The target was the UPF0291 protein Bsph_1689 from Lysinibacillus sphaericus, with the sequence: MLSKEKINRINELSAKAKNGQLTDEEAKERTALRKEYLDTFRATMRDTIENVKVVDAEGNDVTPEKVRQAKKNKFLN

The starting design was an 84-residue minibinder: SVDAIVERIMKLKIIFEEPPDTDDSPQQIRYLTLLYLLIMYAEDEGKVDDDLLMEILEKIRNGKINDDDFREDLKKLIRSIRSN

In silico complex, binder last:
């Protein structure tokens, strides 16, 4: 997961943007930090999702095929 | 419909085979997982709007989101995906 300091910095910069106080350098920093956060989210969730089972309201296993294949490939490697 | 898709998502049960290694609350973990599942299902239909995704992630991480807010955010995301 992205560090709490970086998350707090994103929140600070977003508040500055809302108030019209964001400098050009701060805008570049915000863009880079947001990209890093999205990359971290996708990587972390890819790992986490390999360990889940998804069941619908009727009790059917609706785990996505991509998740089932990722579990199988990880185990066999 | 978008509304029907979102309600089906909100009714999903997520069963972790191993406890997640995270400081996030159970509700935050649930929202993050449902969000990622939506992205997995939707990737072939269209491009995910990264700015909208980031806004949703910020709300979840800061604890500023409830079920009604999350439903609306999912609707926006699905509509954005379908528009592309």
């Amino acid at each position: 997961m992205l560090s709490k300091e970086k998350i707090n910095r994103i929140n600070e910069l977003s508040a500055k943007a809302k108030n019209g106080q964001l400098t050009d350098e701060e805008a570049k920093e915000r863009t880079a930090l947001r990209k890093e956060y999205l990359d971290t989210f996708r990587a972390t969730m890819r790992d986490t999702i390999e360990n889940v089972k998804v069941v619908d309201a009727e009790g059917n296993d609706v785990t996505p095929e991509k998740v089932r294949q990722a579990k199988k490939n990880k185990f066999l490697n | 419909s978008v509304d029907a898709i979102v309600e089906r998502i909100m009714k999903l049960k997520i069963i972790f085979e191993e406890p997640p290694d995270t400081d996030d609350s159970p509700q935050q973990i649930r929202y993050l997982t449902l969000l990622y599942l939506l992205i997995m299902y939707a990737e072939d239909e269209g491009k995910v709007d990264d700015d909208l995704l980031m806004e949703i992630l910020e709300k979840i991480r800061n604890g500023k989101i409830n079920d009604d807010d999350f439903r609306e955010d999912l609707k926006k995301l699905i509509r954005s995906i379908r528009s592309n």

The site combined a strand edge with a helical surface. Binder residues 13 to 17 paired with the target backbone at Asn51, Lys53 and Val55. The binder's second helix covered a hydrophobic patch formed by target Phe41, Met45 and Ile49, and its third helix lay against target Arg34, Tyr37 and Leu38. All structures and binding outcomes described here were computed, not measured. Each trial was compared with the parent sequence, meaning the best design up to that point.

## Trial 1: R79K

R79K, when compared with the parent sequence, produced equivalent predicted binding and was not kept. Neither arginine nor lysine at this position in the binder's fourth helix made lasting contact with the target, so a swap that preserved the charge had little to alter.

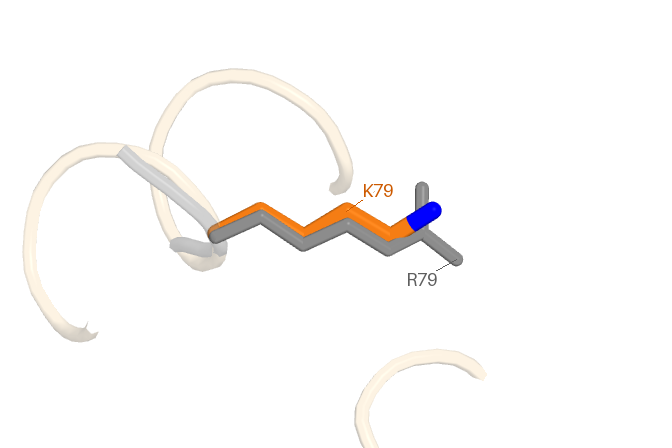
R79K is shown with the old side chain in gray and the new in orange; target residues, blue in close-ups, are too distant to appear here. In every panel, a dashed line is a polar contact in that particular model; the description keeps to bonds found in a majority of the models.

## Trial 2: F16W+M54E+L57Q

In predicted binding, the F16W+M54E+L57Q variant was slightly impaired, and it was set aside. On the binder strand, Trp16 kept the contact with target Val52 and also reached Thr48. In the third helix, Glu54 formed a salt bridge with target Arg34 but gave up methionine's contact with Tyr37, while Gln57 touched target Tyr37 as well as Phe41. Polar groups may have suited this largely hydrophobic surface less well, although the swaps were not tested separately.

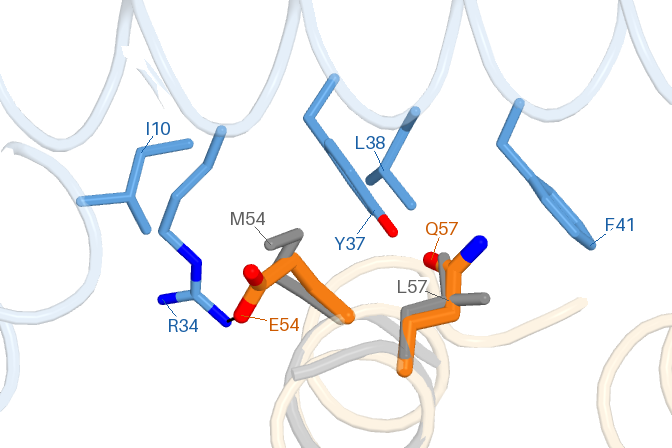
M54E and L57Q are shown with target Ile10, Arg34, Tyr37, Leu38 and Phe41.

## Trial 3: R8Y+L12N+I15M

With R8Y+L12N+I15M swapped in, the design ended up a far weaker predicted binder and was dropped. In the parent sequence, Arg8 in the first helix grazed target Asp56, Leu12 in the next loop rested on target Val54 and Asp56, and Ile15 paired with the backbone of target Lys53. The variant could not be placed reliably on the target, so its contacts were unknown. Losing the hydrophobic leucine beside the strand was one possible cause.

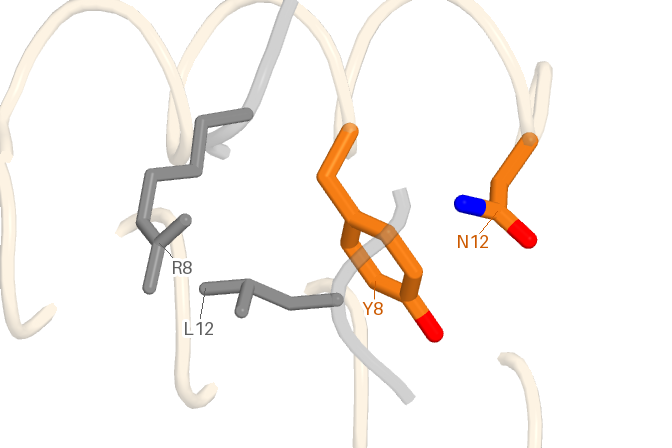
L12N and R8Y are shown with the old binder overlaid on the new pose and no target residue near enough to draw.

## Trial 4: L12I+L37M+E58D

The L12I+L37M+E58D mutant was expected to bind much as the parent sequence did, and was not retained. Binder Ile12 still touched target Val54, though no longer Asp56. Met37 in the second helix reproduced leucine's contacts with target Ile49, Val54 and Pro64, and position 58 in the third helix only skimmed the target with either acid. Each swap preserved chemical character, which probably explained the tolerance.

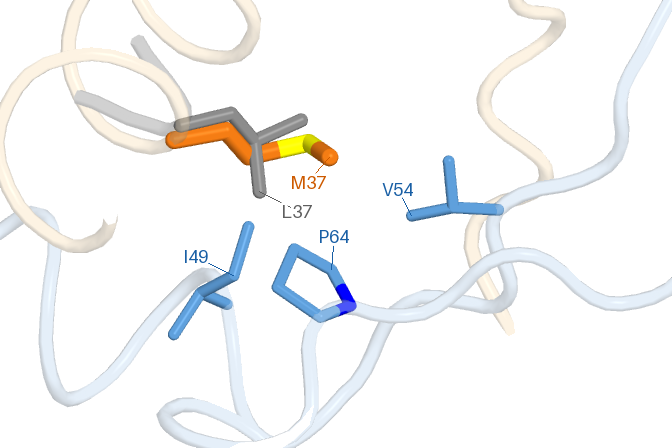
L37M is shown with target Ile49, Val54 and Pro64.

## Trial 5: L35P

L35P was modeled and appeared to leave binding essentially unaffected, so the parent sequence stood. Leu35 in the binder's second helix had leaned on target Phe41, whereas proline made no consistent contact. Proline usually strains a helix, but no penalty was evident. The leucine contact may have been dispensable because other binder residues also covered that ring.

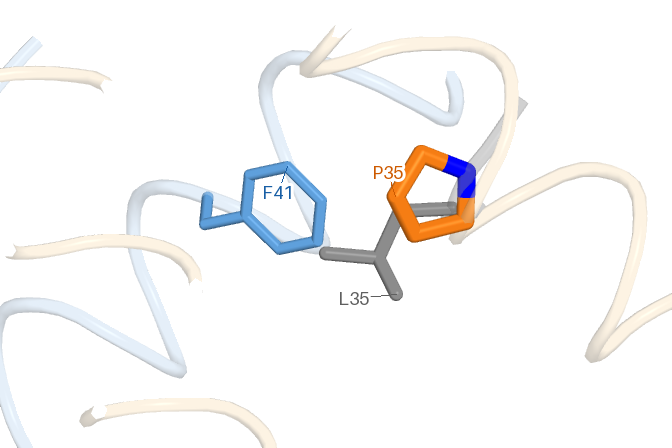
L35P is shown with target Phe41.

## Trial 6: L57Y

Relative to the parent sequence, L57Y produced looser predicted binding and was discarded. Leu57 in the third helix had touched target Phe41, and tyrosine reached both Phe41 and Tyr37. However, binder Leu32 and Tyr36 lost contact with target Phe41, and binder Leu37 with target Ile49. The larger ring may have crowded the second helix away from the hydrophobic patch.

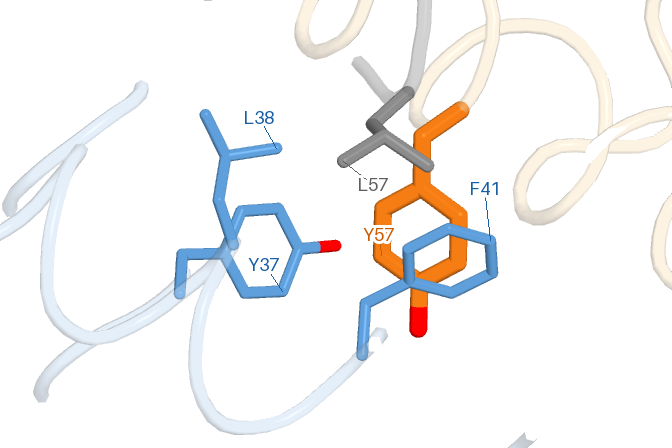
L57Y is shown with target Tyr37, Leu38 and Phe41.

## Trial 7: T33I

Computed binding of the T33I variant was slightly improved. Thr33 in the second helix had only brushed target Met45 and Ile49, whereas isoleucine settled against target Thr48. Isoleucine retains threonine's branching but is larger and nonpolar, which plausibly filled the edge of the patch better. T33I entered the parent sequence.

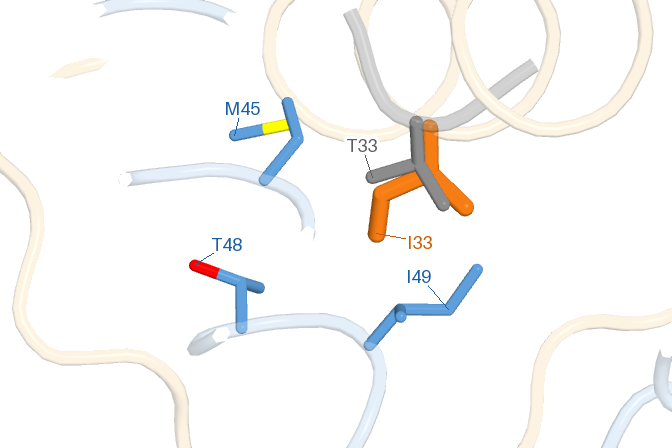
T33I is shown with target Met45, Thr48 and Ile49.

## Trial 8: I15N

Swapping in I15N gave a design predicted to bind about as well as the parent sequence, and it was not kept. Asparagine preserved isoleucine's backbone hydrogen bond to target Lys53. Because strands pair through their main chains, the side chain here probably mattered little.

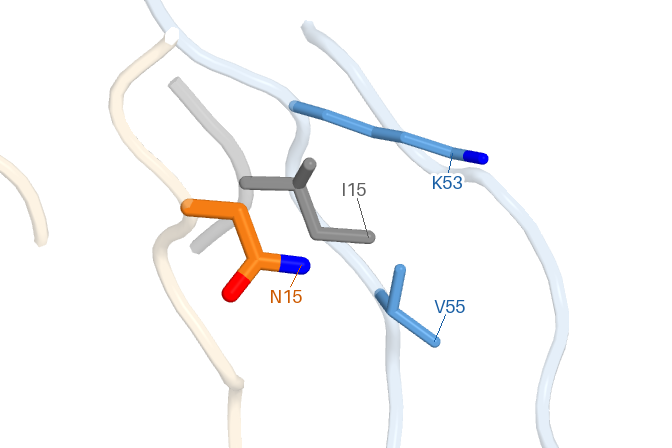
I15N is shown with target Lys53 and Val55.

## Trial 9: L53W

The L53W mutant was expected to bind less avidly than the parent sequence and was rejected. Leu53 in the third helix had rested on target Leu38, and tryptophan extended to Phe41 and Arg42 as well. Meanwhile, binder Leu35 lost target Phe41, binder Tyr36 lost target Arg46, and binder Glu17 lost its salt bridge to target Lys71. As with L57Y, added bulk seemed to gain local contact at the expense of the surrounding fit.

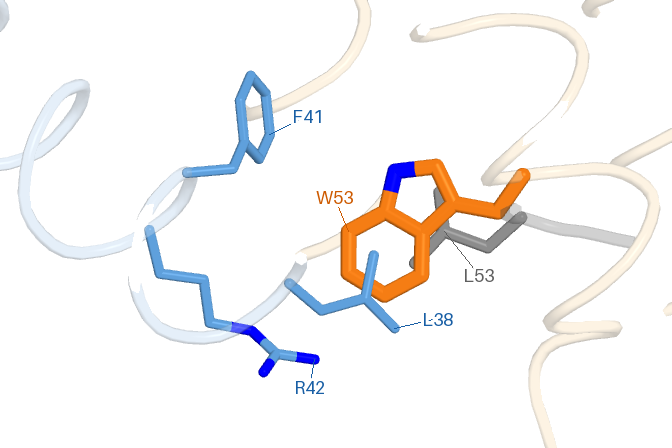
L53W is shown with target Leu38, Phe41 and Arg42.

## Trial 10: E17L+Y36W+M40E

When modeled, E17L+Y36W+M40E appeared to impair binding, and it was not carried forward. Just past the binder strand, Leu17 kept the backbone bond to target Asn51 but traded the Lys71 salt bridge for contact with Val52. In the second helix, Trp36 stayed on the hydrophobic patch, losing target Arg42 and gaining Pro64. Binder Glu40 gave up methionine's packing against target Pro64, Lys66 and Val67, making only a backbone hydrogen bond with Lys71. That lost packing was a plausible cost, but this trial could not assign the effect to one swap.

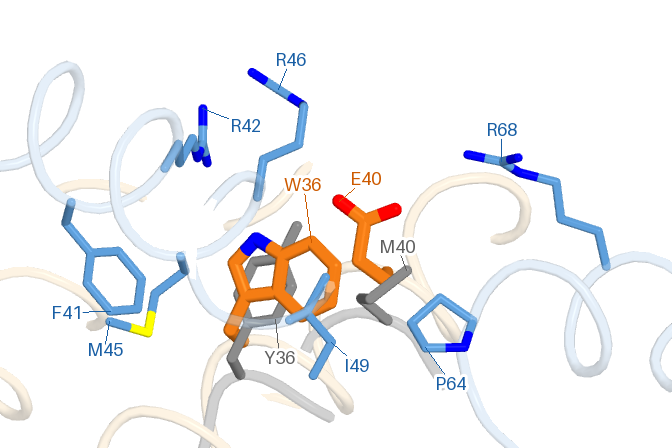
Y36W and M40E are shown with target Phe41, Arg42, Met45, Arg46, Ile49, Pro64 and Arg68.

## Trial 11: D51N

D51N produced predicted binding equivalent to that of the parent sequence and was not adopted. Asp51 in the third helix had formed a salt bridge with target Arg34, and asparagine made a hydrogen bond to the same residue. A neutral polar partner apparently sufficed here.

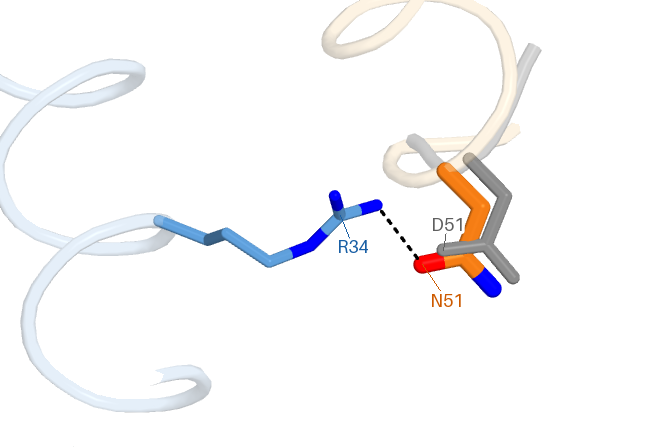
D51N is shown with target Arg34.

## Trial 12: I15T+Y36K+E43N

In modeled binding, the I15T+Y36K+E43N variant was impaired, leaving the parent sequence in place. Binder Thr15 maintained the strand pairing. Binder Lys36 still touched target Phe41 and Met45 and hydrogen-bonded to Thr48, but lacked tyrosine's contacts with Arg42, Arg46 and Ile49. Further along the second helix, Asn43 exchanged a salt bridge with target Lys66 for a hydrogen bond to the Lys71 backbone. Loss of the broad aromatic surface, the charge pair or both could have been responsible.

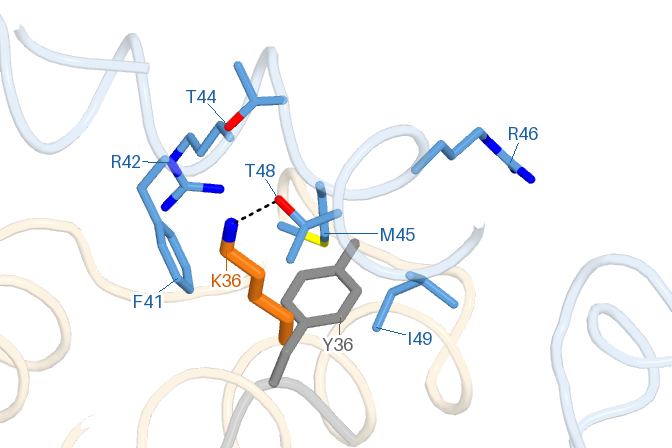
Y36K is shown with target Phe41, Arg42, Thr44, Met45, Arg46, Thr48 and Ile49.

## Trial 13: R61S

With R61S swapped in, the design ended up a stronger predicted binder. Arg61 in the third helix had touched target Ile7, and serine kept that contact while adding a hydrogen bond to target Tyr37. The binder also gained hydrogen bonds from its Leu57 backbone to target Tyr37 and from its Asn62 to target Asn11, and its Leu53 reached target Phe41. The small side chain probably let the helix sit closer. R61S joined T33I in the parent sequence.

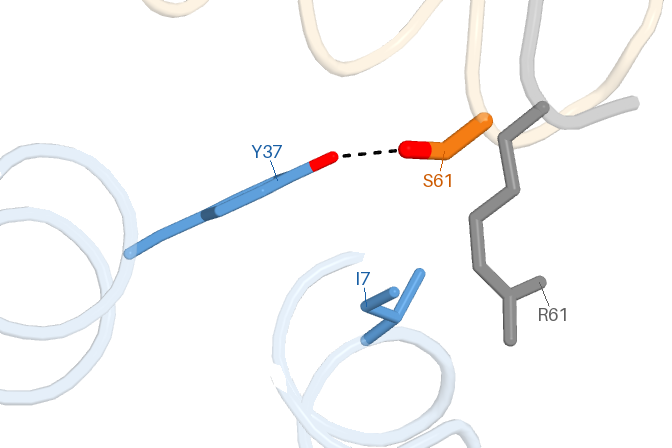
R61S is shown with target Ile7 and Tyr37.

## Trial 14: E17L

The E17L mutant was expected to bind about as the parent sequence did, and was not kept. Leucine retained glutamate's backbone bond and packing with target Asn51 and added contact with Val52. This suggested that the loss in trial 10 came from Y36W, M40E or both, although the parent sequence had since changed.

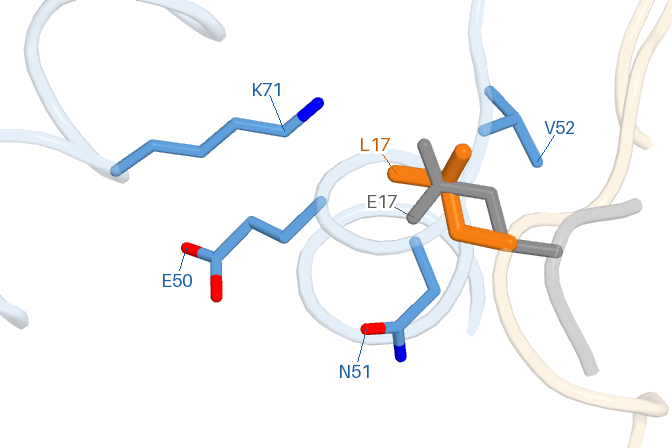
E17L is shown with target Glu50, Asn51, Val52 and Lys71.

## Trial 15: L32K+Y41E+E55D

L32K+Y41E+E55D was modeled and appeared to enhance binding, so all three swaps were kept. In the second helix, Lys32 lost leucine's contact with target Met1 but still lay against Phe41 and Met45, presumably through its aliphatic stem. Binder position 41 had no persistent contact before or after the swap. In the third helix, Asp55 formed a salt bridge with target Arg34 that glutamate had not made, and elsewhere binder Glu43 gained one with target Arg42. Better charge pairing was a reasonable explanation, but no swap was isolated.

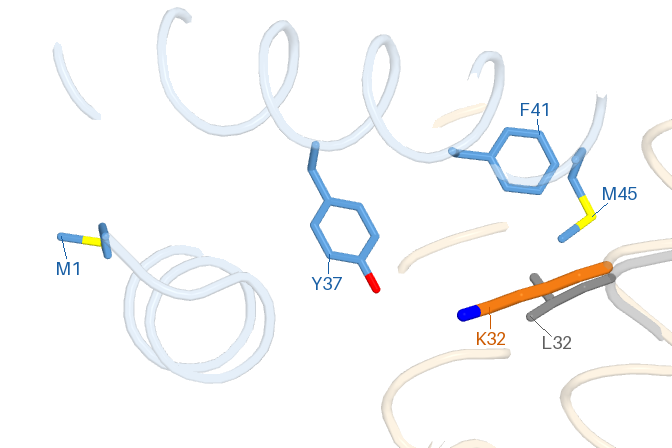
L32K is shown with target Met1, Tyr37, Phe41 and Met45.

## The resulting design and the target's preferences

The best design carried L32K+T33I+Y41E+E55D+R61S and was predicted to bind far better than the start, with a confidently modeled interface. Its sequence was: SVDAIVERIMKLKIIFEEPPDTDDSPQQIRYKILLYLLIMEAEDEGKVDDDLLMDILEKISNGKINDDDFREDLKKLIRSIRSN

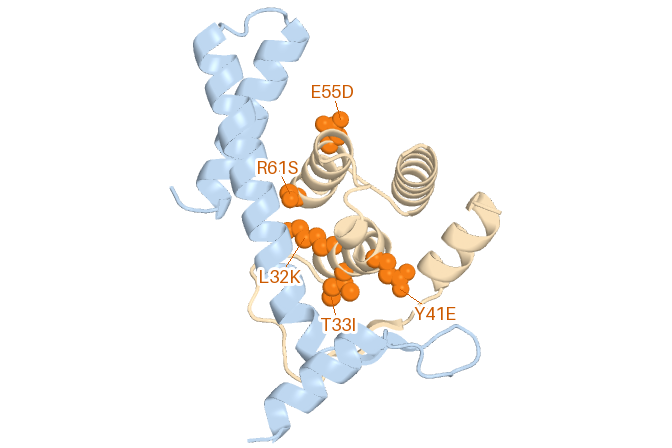
The whole final complex is shown with the target in pale blue, the binder in pale orange and side chains that differ from the start as orange spheres.

The predictions favored a binder strand paired with target Asn51 to Val55, supported by hydrophobic side chains at binder positions 12, 14 and 16. Binder positions 15 and 17 seemed to act mainly through the backbone and tolerated changes in polarity.

Over the target's hydrophobic surface, from Leu38 to Ile49, the favored binder residues were Ile33, Tyr36, Met40, Leu53, Met54 and Leu57, with leucine or methionine at 37 facing target Val54 and Pro64. Around this core, the best model placed acids at binder positions 43 and 50 against target Arg42, at 44 against target Lys66, and at 51, 55 and 58 against target Arg34. A small hydrogen-bonding side chain at binder position 61 suited target Tyr37.

The predictions argued against large aromatics at binder positions 53 and 57. Less certainly, since these swaps came only in groups, they also disfavored replacing binder Tyr36 or putting polar residues at positions 12, 40, 54 and 57.